Target, the Plus3 domain of Arabidopsis thaliana zinc finger CCCH domain-containing protein 19: AVDMHNINLIYLRRSLVEDLLEDSTAFEEKVASAFVRLRISGNQKQDLYRLVQVVGTSKAPEPYKVGKKTTDYVLEILNLDKTEVISIDIISNQDFTEDECKRLKQSIKCGLINRLTVGDIQEKAIALQEVRV

Starting antibody Fv, numbered sequentially along each chain: VH: EVQLVQSGAEVKKPGESLKISCKGSGYTFSAYFIGWVRQMPGKGLEWMGDIWIYKSRTTYSEKFKVQVTISADKSISTAYLQWSSLKASDTAMYYCARMKYEVKSMMTYTLAYWGQGTLVTVSS VL: DIVMTQTPLSLSVTPGQPASISCRSSQSLVNLFGNSDLHWYLQKPGQSPQLLIYKASNRASGVPDRFSGSGSGTDFTLKISRVEAEDVGVYYCSQDVRATNTFGQGTKVEIK

Predicted structure:
Amino acid sequence: AVDMHNINLIYLRRSLVEDLLEDSTAFEEKVASAFVRLRISGNQKQDLYRLVQVVGTSKAPEPYKVGKKTTDYVLEILNLDKTEVISIDIISNQDFTEDECKRLKQSIKCGLINRLTVGDIQEKAIALQEVRV
Amino acid sequence: EVQLVQSGAEVKKPGESLKISCKGSGYTFSAYFIGWVRQMPGKGLEWMGDIWIYKSRTTYSEKFKVQVTISADKSISTAYLQWSSLKASDTAMYYCARMKYEVKSMMTYTLAYWGQGTLVTVSS
Amino acid sequence: DIVMTQTPLSLSVTPGQPASISCRSSQSLVNLFGNSDLHWYLQKPGQSPQLLIYKASNRASGVPDRFSGSGSGTDFTLKISRVEAEDVGVYYCSQDVRATNTFGQGTKVEIK
Repeated sequence: AVDMHNINLIYLRRSLVEDLLEDSTAFEEKVASAFVRLRISGNQKQDLYRLVQVVGTSKAPEPYKVGKKTTDYVLEILNLDKTEVISIDIISNQDFTEDECKRLKQSIKCGLINRLTVGDIQEKAIALQEVRV
Repeated sequence: EVQLVQSGAEVKKPGESLKISCKGSGYTFSAYFIGWVRQMPGKGLEWMGDIWIYKSRTTYSEKFKVQVTISADKSISTAYLQWSSLKASDTAMYYCARMKYEVKSMMTYTLAYWGQGTLVTVSS
Repeated sequence: DIVMTQTPLSLSVTPGQPASISCRSSQSLVNLFGNSDLHWYLQKPGQSPQLLIYKASNRASGVPDRFSGSGSGTDFTLKISRVEAEDVGVYYCSQDVRATNTFGQGTKVEIK
């Protein structure tokens, strides 16, 4: 079930993604299926965010800075049924809101985003616990 | 300078195989998609499919997915479009194109750089 | 697949006059982030296509400001404020809101 607790178990702030870059051999495996928070670009002047699922990693055209690190990794994210890439430095380093979680739930209910099982969430949460320590 | 240079025109007979190429230069080839677009004589543009070079992941139009194979060779910065058995209806101009991409932004899946085209003529 | 329908299919314009091309989609082109994944291309005679407008309203690099795009959802318009001789060719809209892409039929623009 999609709720604040379950999504928080598989939510990656930017700083955690930065920490995961230190172990390049497991980077894609660790970030895949987790969620990140992106600021959307709309016609509104408010800061609006969406939770999006990471589905993999890819290579940037050139190295770029993320905090103190330099990387050439980009995240593959799911935008509806299309895979797109984003640089790591644009993801949020703050908690997501209840409204953002409700919007994710509605998108899944409407069939815009694939359903998440409890087993999927639990498996990813366990994989992420080692890095949070 | 970003360039996509395609292989030369082909004249073939029905039933023959063909592999045409698109060589990219002036950029990090593996970091991009290469898409293929068909234009039949006097007709419009048709998206055939693309390949994410880094992962060698292909996506095809339903119309073309059993008719052609899209592939790439990263070591020589080249993408390919291939037929195992050409038909007269494959007579067309074929373009490769590279997507627009900007670090630190949402990637725009638009075809910003185009090859010069490869004319394929299949006649019985 | 999402069907893209352009009108008109052919347009004959007196130099210096405006031109307008419509593109309608069979489904919404609004992605998860609220952007419309609708793009415009020009294919001049004997040339490869070139990107004009991306995400409904953004001009590609080097495209003159007489070209503008507008619309959202399923209904989009490309406008040329003053048509010049170099603007002759076939204009295509396209979408990539889903994993597969589609093009409109094209609109041929000619000078009277």

All structures and changes in binding described here were predicted, not measured.

## Trial 1

Heavy T28F with light L32I/N35Q/R98H gave a large predicted loss against the starting design, which remained the parent sequence. In the parent, heavy T28 touched target P61, light L32 lay against target N79, L80 and I113, and light R98 paired with target D81. The mutant could not be placed reliably, so the cause stayed open.

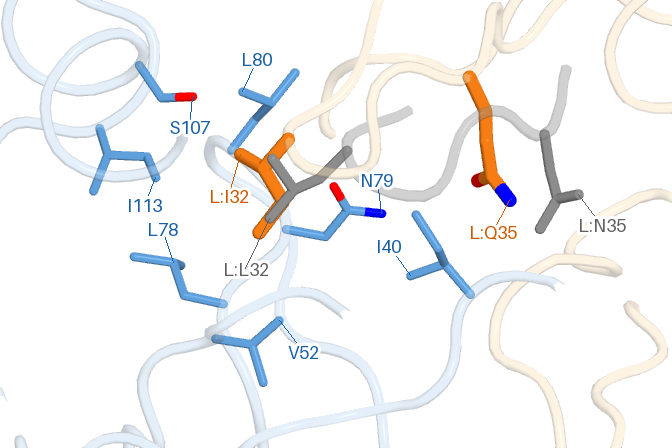
Light L32I/N35Q near target N79, L80 and I113, with old side chains gray, new ones orange and target residues blue. The close-ups each come from a single predicted structure, whose polar contacts are dashed; only those that persist from model to model count as bonds in the text.

## Trial 2

Heavy A31V/T108P with light F33L left predicted binding essentially unchanged and was not kept. Light L33 traded the phenylalanine's largely hydrophobic patch (target L38, I40, V52, I77 and N79) for target I90. A new backbone hydrogen bond from heavy S105 to target S87 may have compensated.

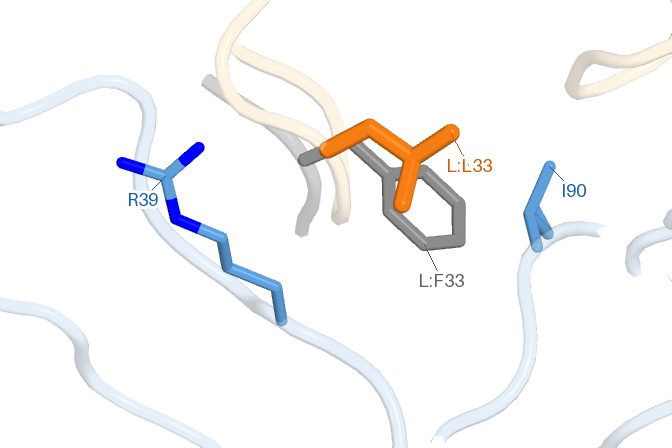
Light F33L near target R39 and I90, with the old binder overlaid on the new pose.

## Trial 3

Light N31D was predicted to be helpful and entered the parent sequence. The aspartate stayed against target N79 and added a hydrogen bond to it. A carboxylate is a good acceptor for an asparagine amide, which plausibly explained the gain.

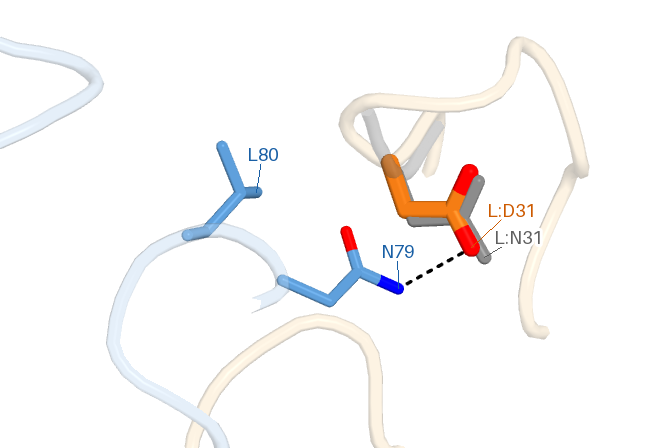
Light N31D beside target N79 and L80.

## Trial 4

With heavy S30Y/K104I and light L32I/F33L, predicted binding was weaker, and the parent sequence stood. Light I32 left target L80 and I113 for V52 and I77, while light D31 lost target N79. This rearrangement of CDR-L1 seemed the likelier cause, as both heavy positions only grazed the target.

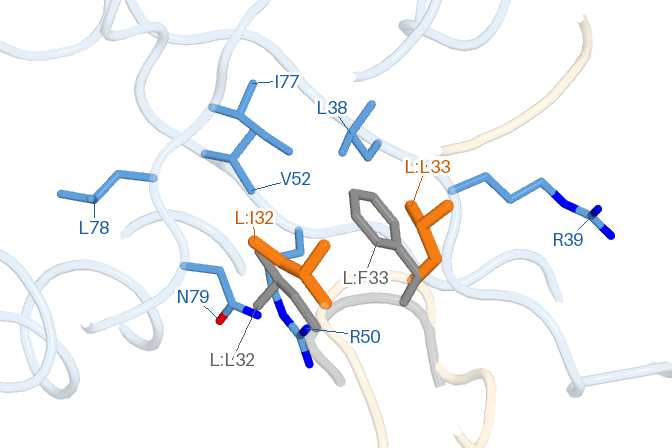
Light L32I/F33L near target L38, V52 and I77, with the old binder overlaid on the new pose.

## Trial 5

Heavy W52Y/S105T/T108P was predicted to be probably harmful and was dropped. Heavy Y52 kept a hydrogen bond to target S58 but lacked the tryptophan's contact with target V85. Heavy P108 reached that valine instead, and heavy T105 gained target S87 and I90, so the contacts offered no clear explanation.

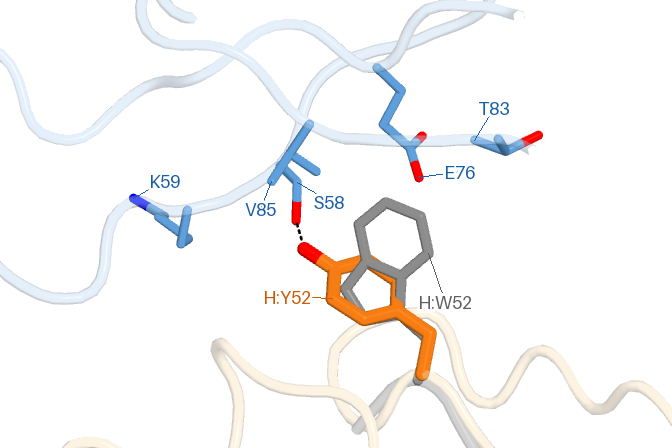
Heavy W52Y near target S58, E76 and V85.

## Trial 6

Heavy R57S/K104Y/M107W/Y109R was expected to reduce affinity and was set aside. Heavy S57 lost the salt bridge to target E76, heavy R109 brought positive charge near target K82, and the pose shifted. These costs may have outweighed the wider packing of the new aromatic rings.

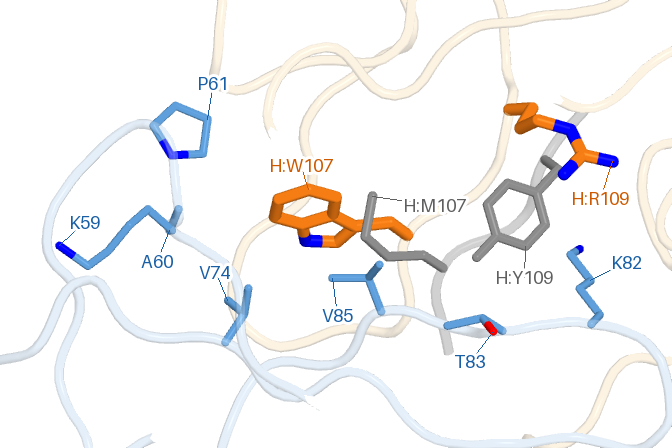
Heavy M107W/Y109R near target P61, V74, K82 and V85.

## Trial 7

A large predicted loss ruled out heavy S105T/T108P with light F33L. The parent's light F33 had covered target L38, V52, I77 and N79, but the mutant had no dependable pose for comparison. Each mutation had appeared earlier with milder results, suggesting that the combination mattered.

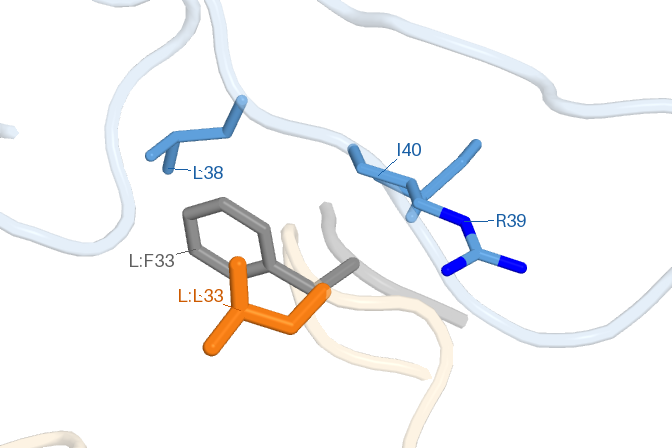
Light F33L near target L38, R39 and I40, with the old binder overlaid on the new pose.

## Trial 8

Predicted binding was much weaker for heavy M107D with light L32M/F33T/R98W, which was discarded. No reliable complex emerged. Heavy M107 had rested on target V85 and light F33 on the patch around target V52, so polar replacements may have suited these greasy surfaces poorly.

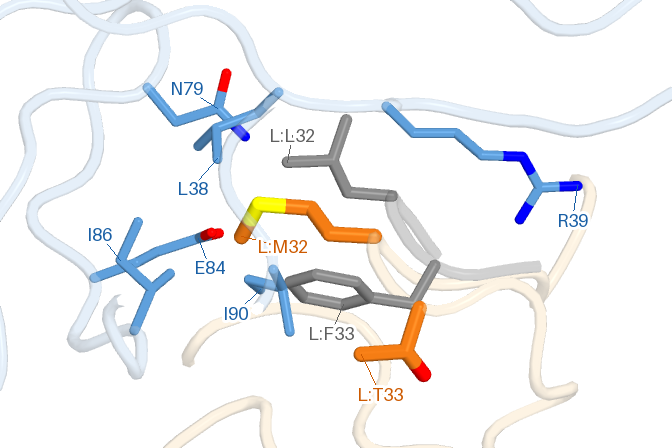
Light L32M/F33T near target L38, N79 and I86, with the old binder overlaid on the new pose.

## Trial 9

Heavy Y101W/M106L/M107I with light F33V reduced predicted binding and was not kept. Heavy I107 preserved the backbone pairing with target V85. However, light V33 gave up the phenylalanine's packing for a backbone bond to target G42, heavy T28 left target P61, and light D31 lost its bond to target N79. Any of these could have contributed.

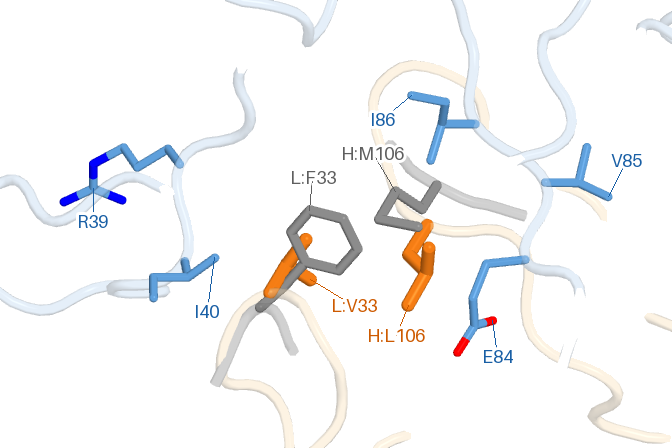
Light F33V and heavy M106L near target I40, E84 and I86, with the old binder overlaid on the new pose.

## Trial 10

Heavy A31W/M106F with light D31T/R98N was predicted to be very harmful and was dropped. The set removed the aspartate that bonded to target N79 and put a bulky ring where alanine had met target P61. Without a trustworthy pose, no single mutation could be blamed.

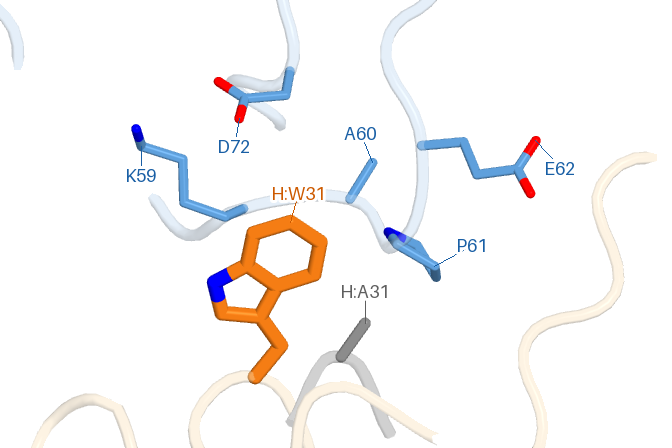
Heavy A31W near target K59, A60 and P61.

## Trial 11

Heavy A31D alone produced a predicted loss, leaving the parent sequence in place. The aspartate still touched target P61, but heavy T28 and Y32 lost hold of that proline. A charged group probably fitted this nonpolar spot badly and unsettled its neighbours.

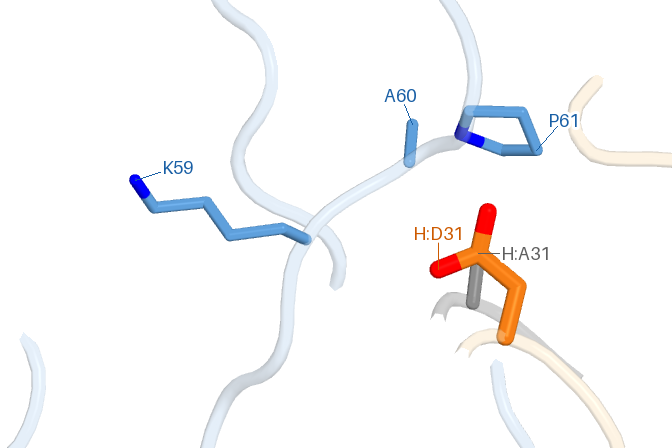
Heavy A31D beside target K59, A60 and P61.

## Trial 12

Heavy F33Y/Y54S/S105T with light F33L gave a slight predicted gain and became the parent sequence. Heavy Y33, with its added hydroxyl, hydrogen-bonded to the backbone of target T83. This may have offset lost packing, since heavy S54 no longer met target S58 and K59, and light L33 retained only target N79.

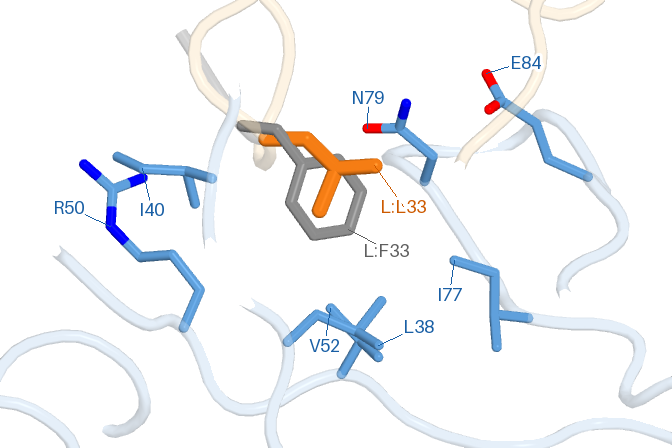
Light F33L near target L38, V52, I77 and N79.

## Trial 13

Heavy Y33Q/Y109V with light L33T/V97H was expected to reduce affinity sharply and was discarded. It replaced the tyrosine bonded to target T83 and the leucine against target N79. Either might have mattered, but the modelled complex was too uncertain to tell.

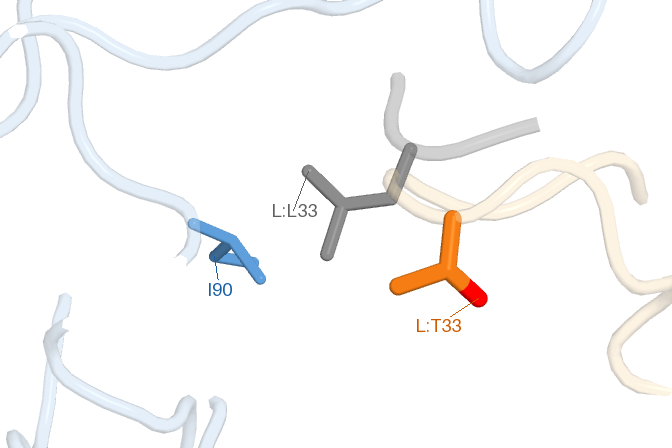
Light L33T near target I90, with the old binder overlaid on the new pose.

## Trial 14

Heavy A31V with light G34E/A99S was predicted to be harmless but no better, and was not adopted. Light E34 formed salt bridges with target R50 and R103, and light S99 bonded to target D81. The pose also shifted, and the bonds from heavy Y33 to target T83 and light D31 to target N79 disappeared, perhaps cancelling those additions.

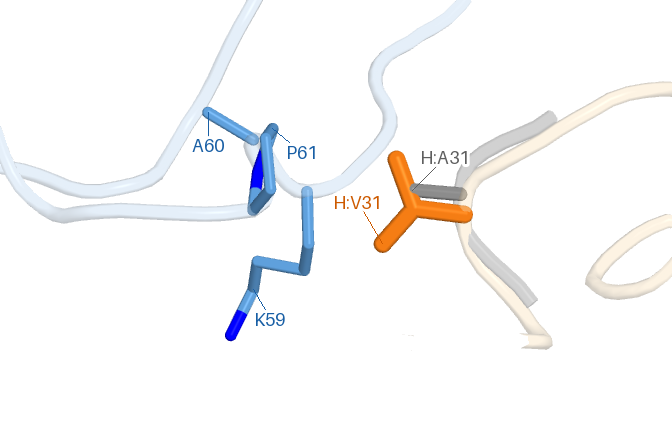
Heavy A31V beside target K59, A60 and P61.

## Trial 15

Predicted binding improved slightly with heavy W52Y and light A99S/N101Q, all carried forward. Heavy Y52 exchanged packing against target E76, T83 and V85 for a hydrogen bond to target S58. Light S99 added a side-chain bond to target D81, while light Q101 made no lasting contact. The new polar links were a plausible source of the gain.

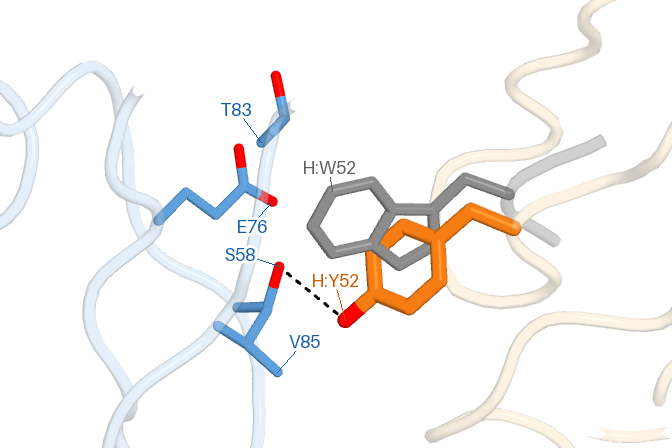
Heavy W52Y near target S58, E76, T83 and V85.

## Trial 16

Heavy A31V/M99K/T108P with light G34E was expected to enhance affinity and became the parent sequence. Heavy V31 met target A60 in place of P61, heavy P108 settled against target E84, and heavy K99 had no stable contact. Light E34 again bridged target R50 and R103, this time with the heavy Y33 and light D31 bonds intact. Credit could not be assigned to any one mutation.

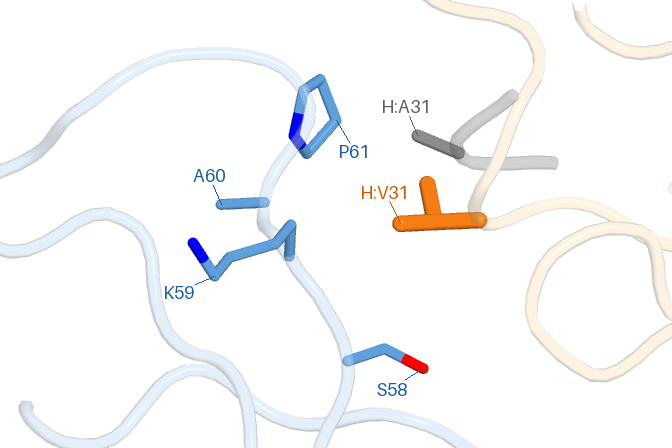
Heavy A31V near target S58, A60 and P61.

## Trial 17

Heavy P108L/Y109I with light E34G/A60F made little difference to predicted binding, so the parent sequence stayed. Heavy L108 still touched target E84, but light G34 gave up both salt bridges. Either they contributed little, or new contacts from heavy Y52 and Y101 to target V85 made up for them.

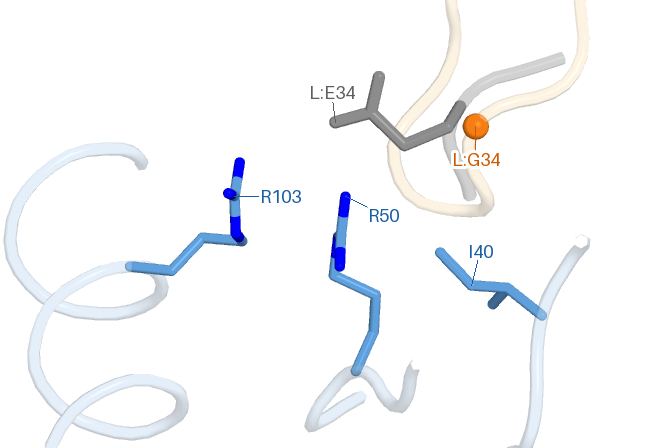
Light E34G near target I40, R50 and R103.

## Trial 18

Heavy Y33E/M107K with light L32Q/R98Y brought a large predicted loss and was rejected. No pose was credible enough to interpret. Possible causes included removing the tyrosine bonded to target T83 and placing a polar glutamine where leucine had met target L80 and I113.

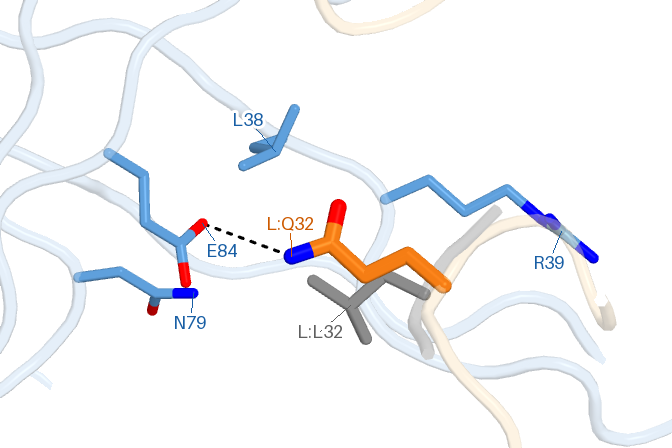
Light L32Q near target L38, N79 and E84, with the old binder overlaid on the new pose.

## Trial 19

Light E34Y alone left predicted binding about the same and was not kept. The tyrosine only brushed target I40, and the salt bridges to target R50 and R103 were gone. As in trial 17, they appeared dispensable, perhaps because pairing charges barely repays the cost of shedding their water.

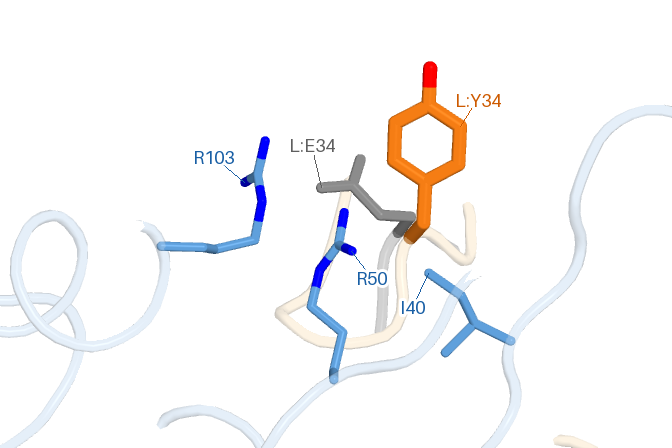
Light E34Y near target I40, R50 and R103.

## Final design

The best design came from trial 16: VH: EVQLVQSGAEVKKPGESLKISCKGSGYTFSVYYIGWVRQMPGKGLEWMGDIYISKSRTTYSEKFKVQVTISADKSISTAYLQWSSLKASDTAMYYCARKKYEVKTMMPYTLAYWGQGTLVTVSS VL: DIVMTQTPLSLSVTPGQPASISCRSSQSLVDLLENSDLHWYLQKPGQSPQLLIYKASNRASGVPDRFSGSGSGTDFTLKISRVEAEDVGVYYCSQDVRSTQTFGQGTKVEIK

It carried heavy A31V/F33Y/W52Y/Y54S/M99K/S105T/T108P and light N31D/F33L/G34E/A99S/N101Q. Its interface was modelled with confidence, and its predicted binding was far stronger than at the start.

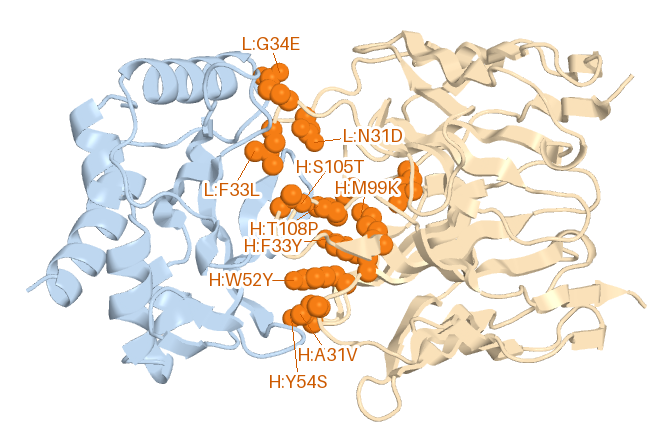
The final complex, with the target pale blue, the binder pale orange and side chains that differ from the start as orange spheres.

## What the predictions favored

On the light chain, the predictions favored a close fit to target N79 through K82. The clearest case was aspartate at light 31, hydrogen-bonded to target N79, the only gain traced to a single mutation. Around it, hydrophobic light L32 covered target L80 and I113, light R98 and S99 met target D81, and acidic light D37 paired with target K82.

On the heavy chain, they favored hydroxyl groups at 33, 52 and 54, bonding to target T83, S58 and E76, and retained basic heavy K55 between target E28 and E76. A small nonpolar residue at heavy 31 suited target A60 and P61, while heavy Y101, M106 and P108 supplied nonpolar packing along target E84 to S87. Light 34 tolerated glycine or tyrosine, so its salt bridges seemed optional.

The predictions argued against aspartate at heavy 31. Every set that replaced light L32, light R98 or heavy M107, or put valine or threonine at light 33, was also predicted to bind more weakly. Those changes are best avoided, although none was tested alone.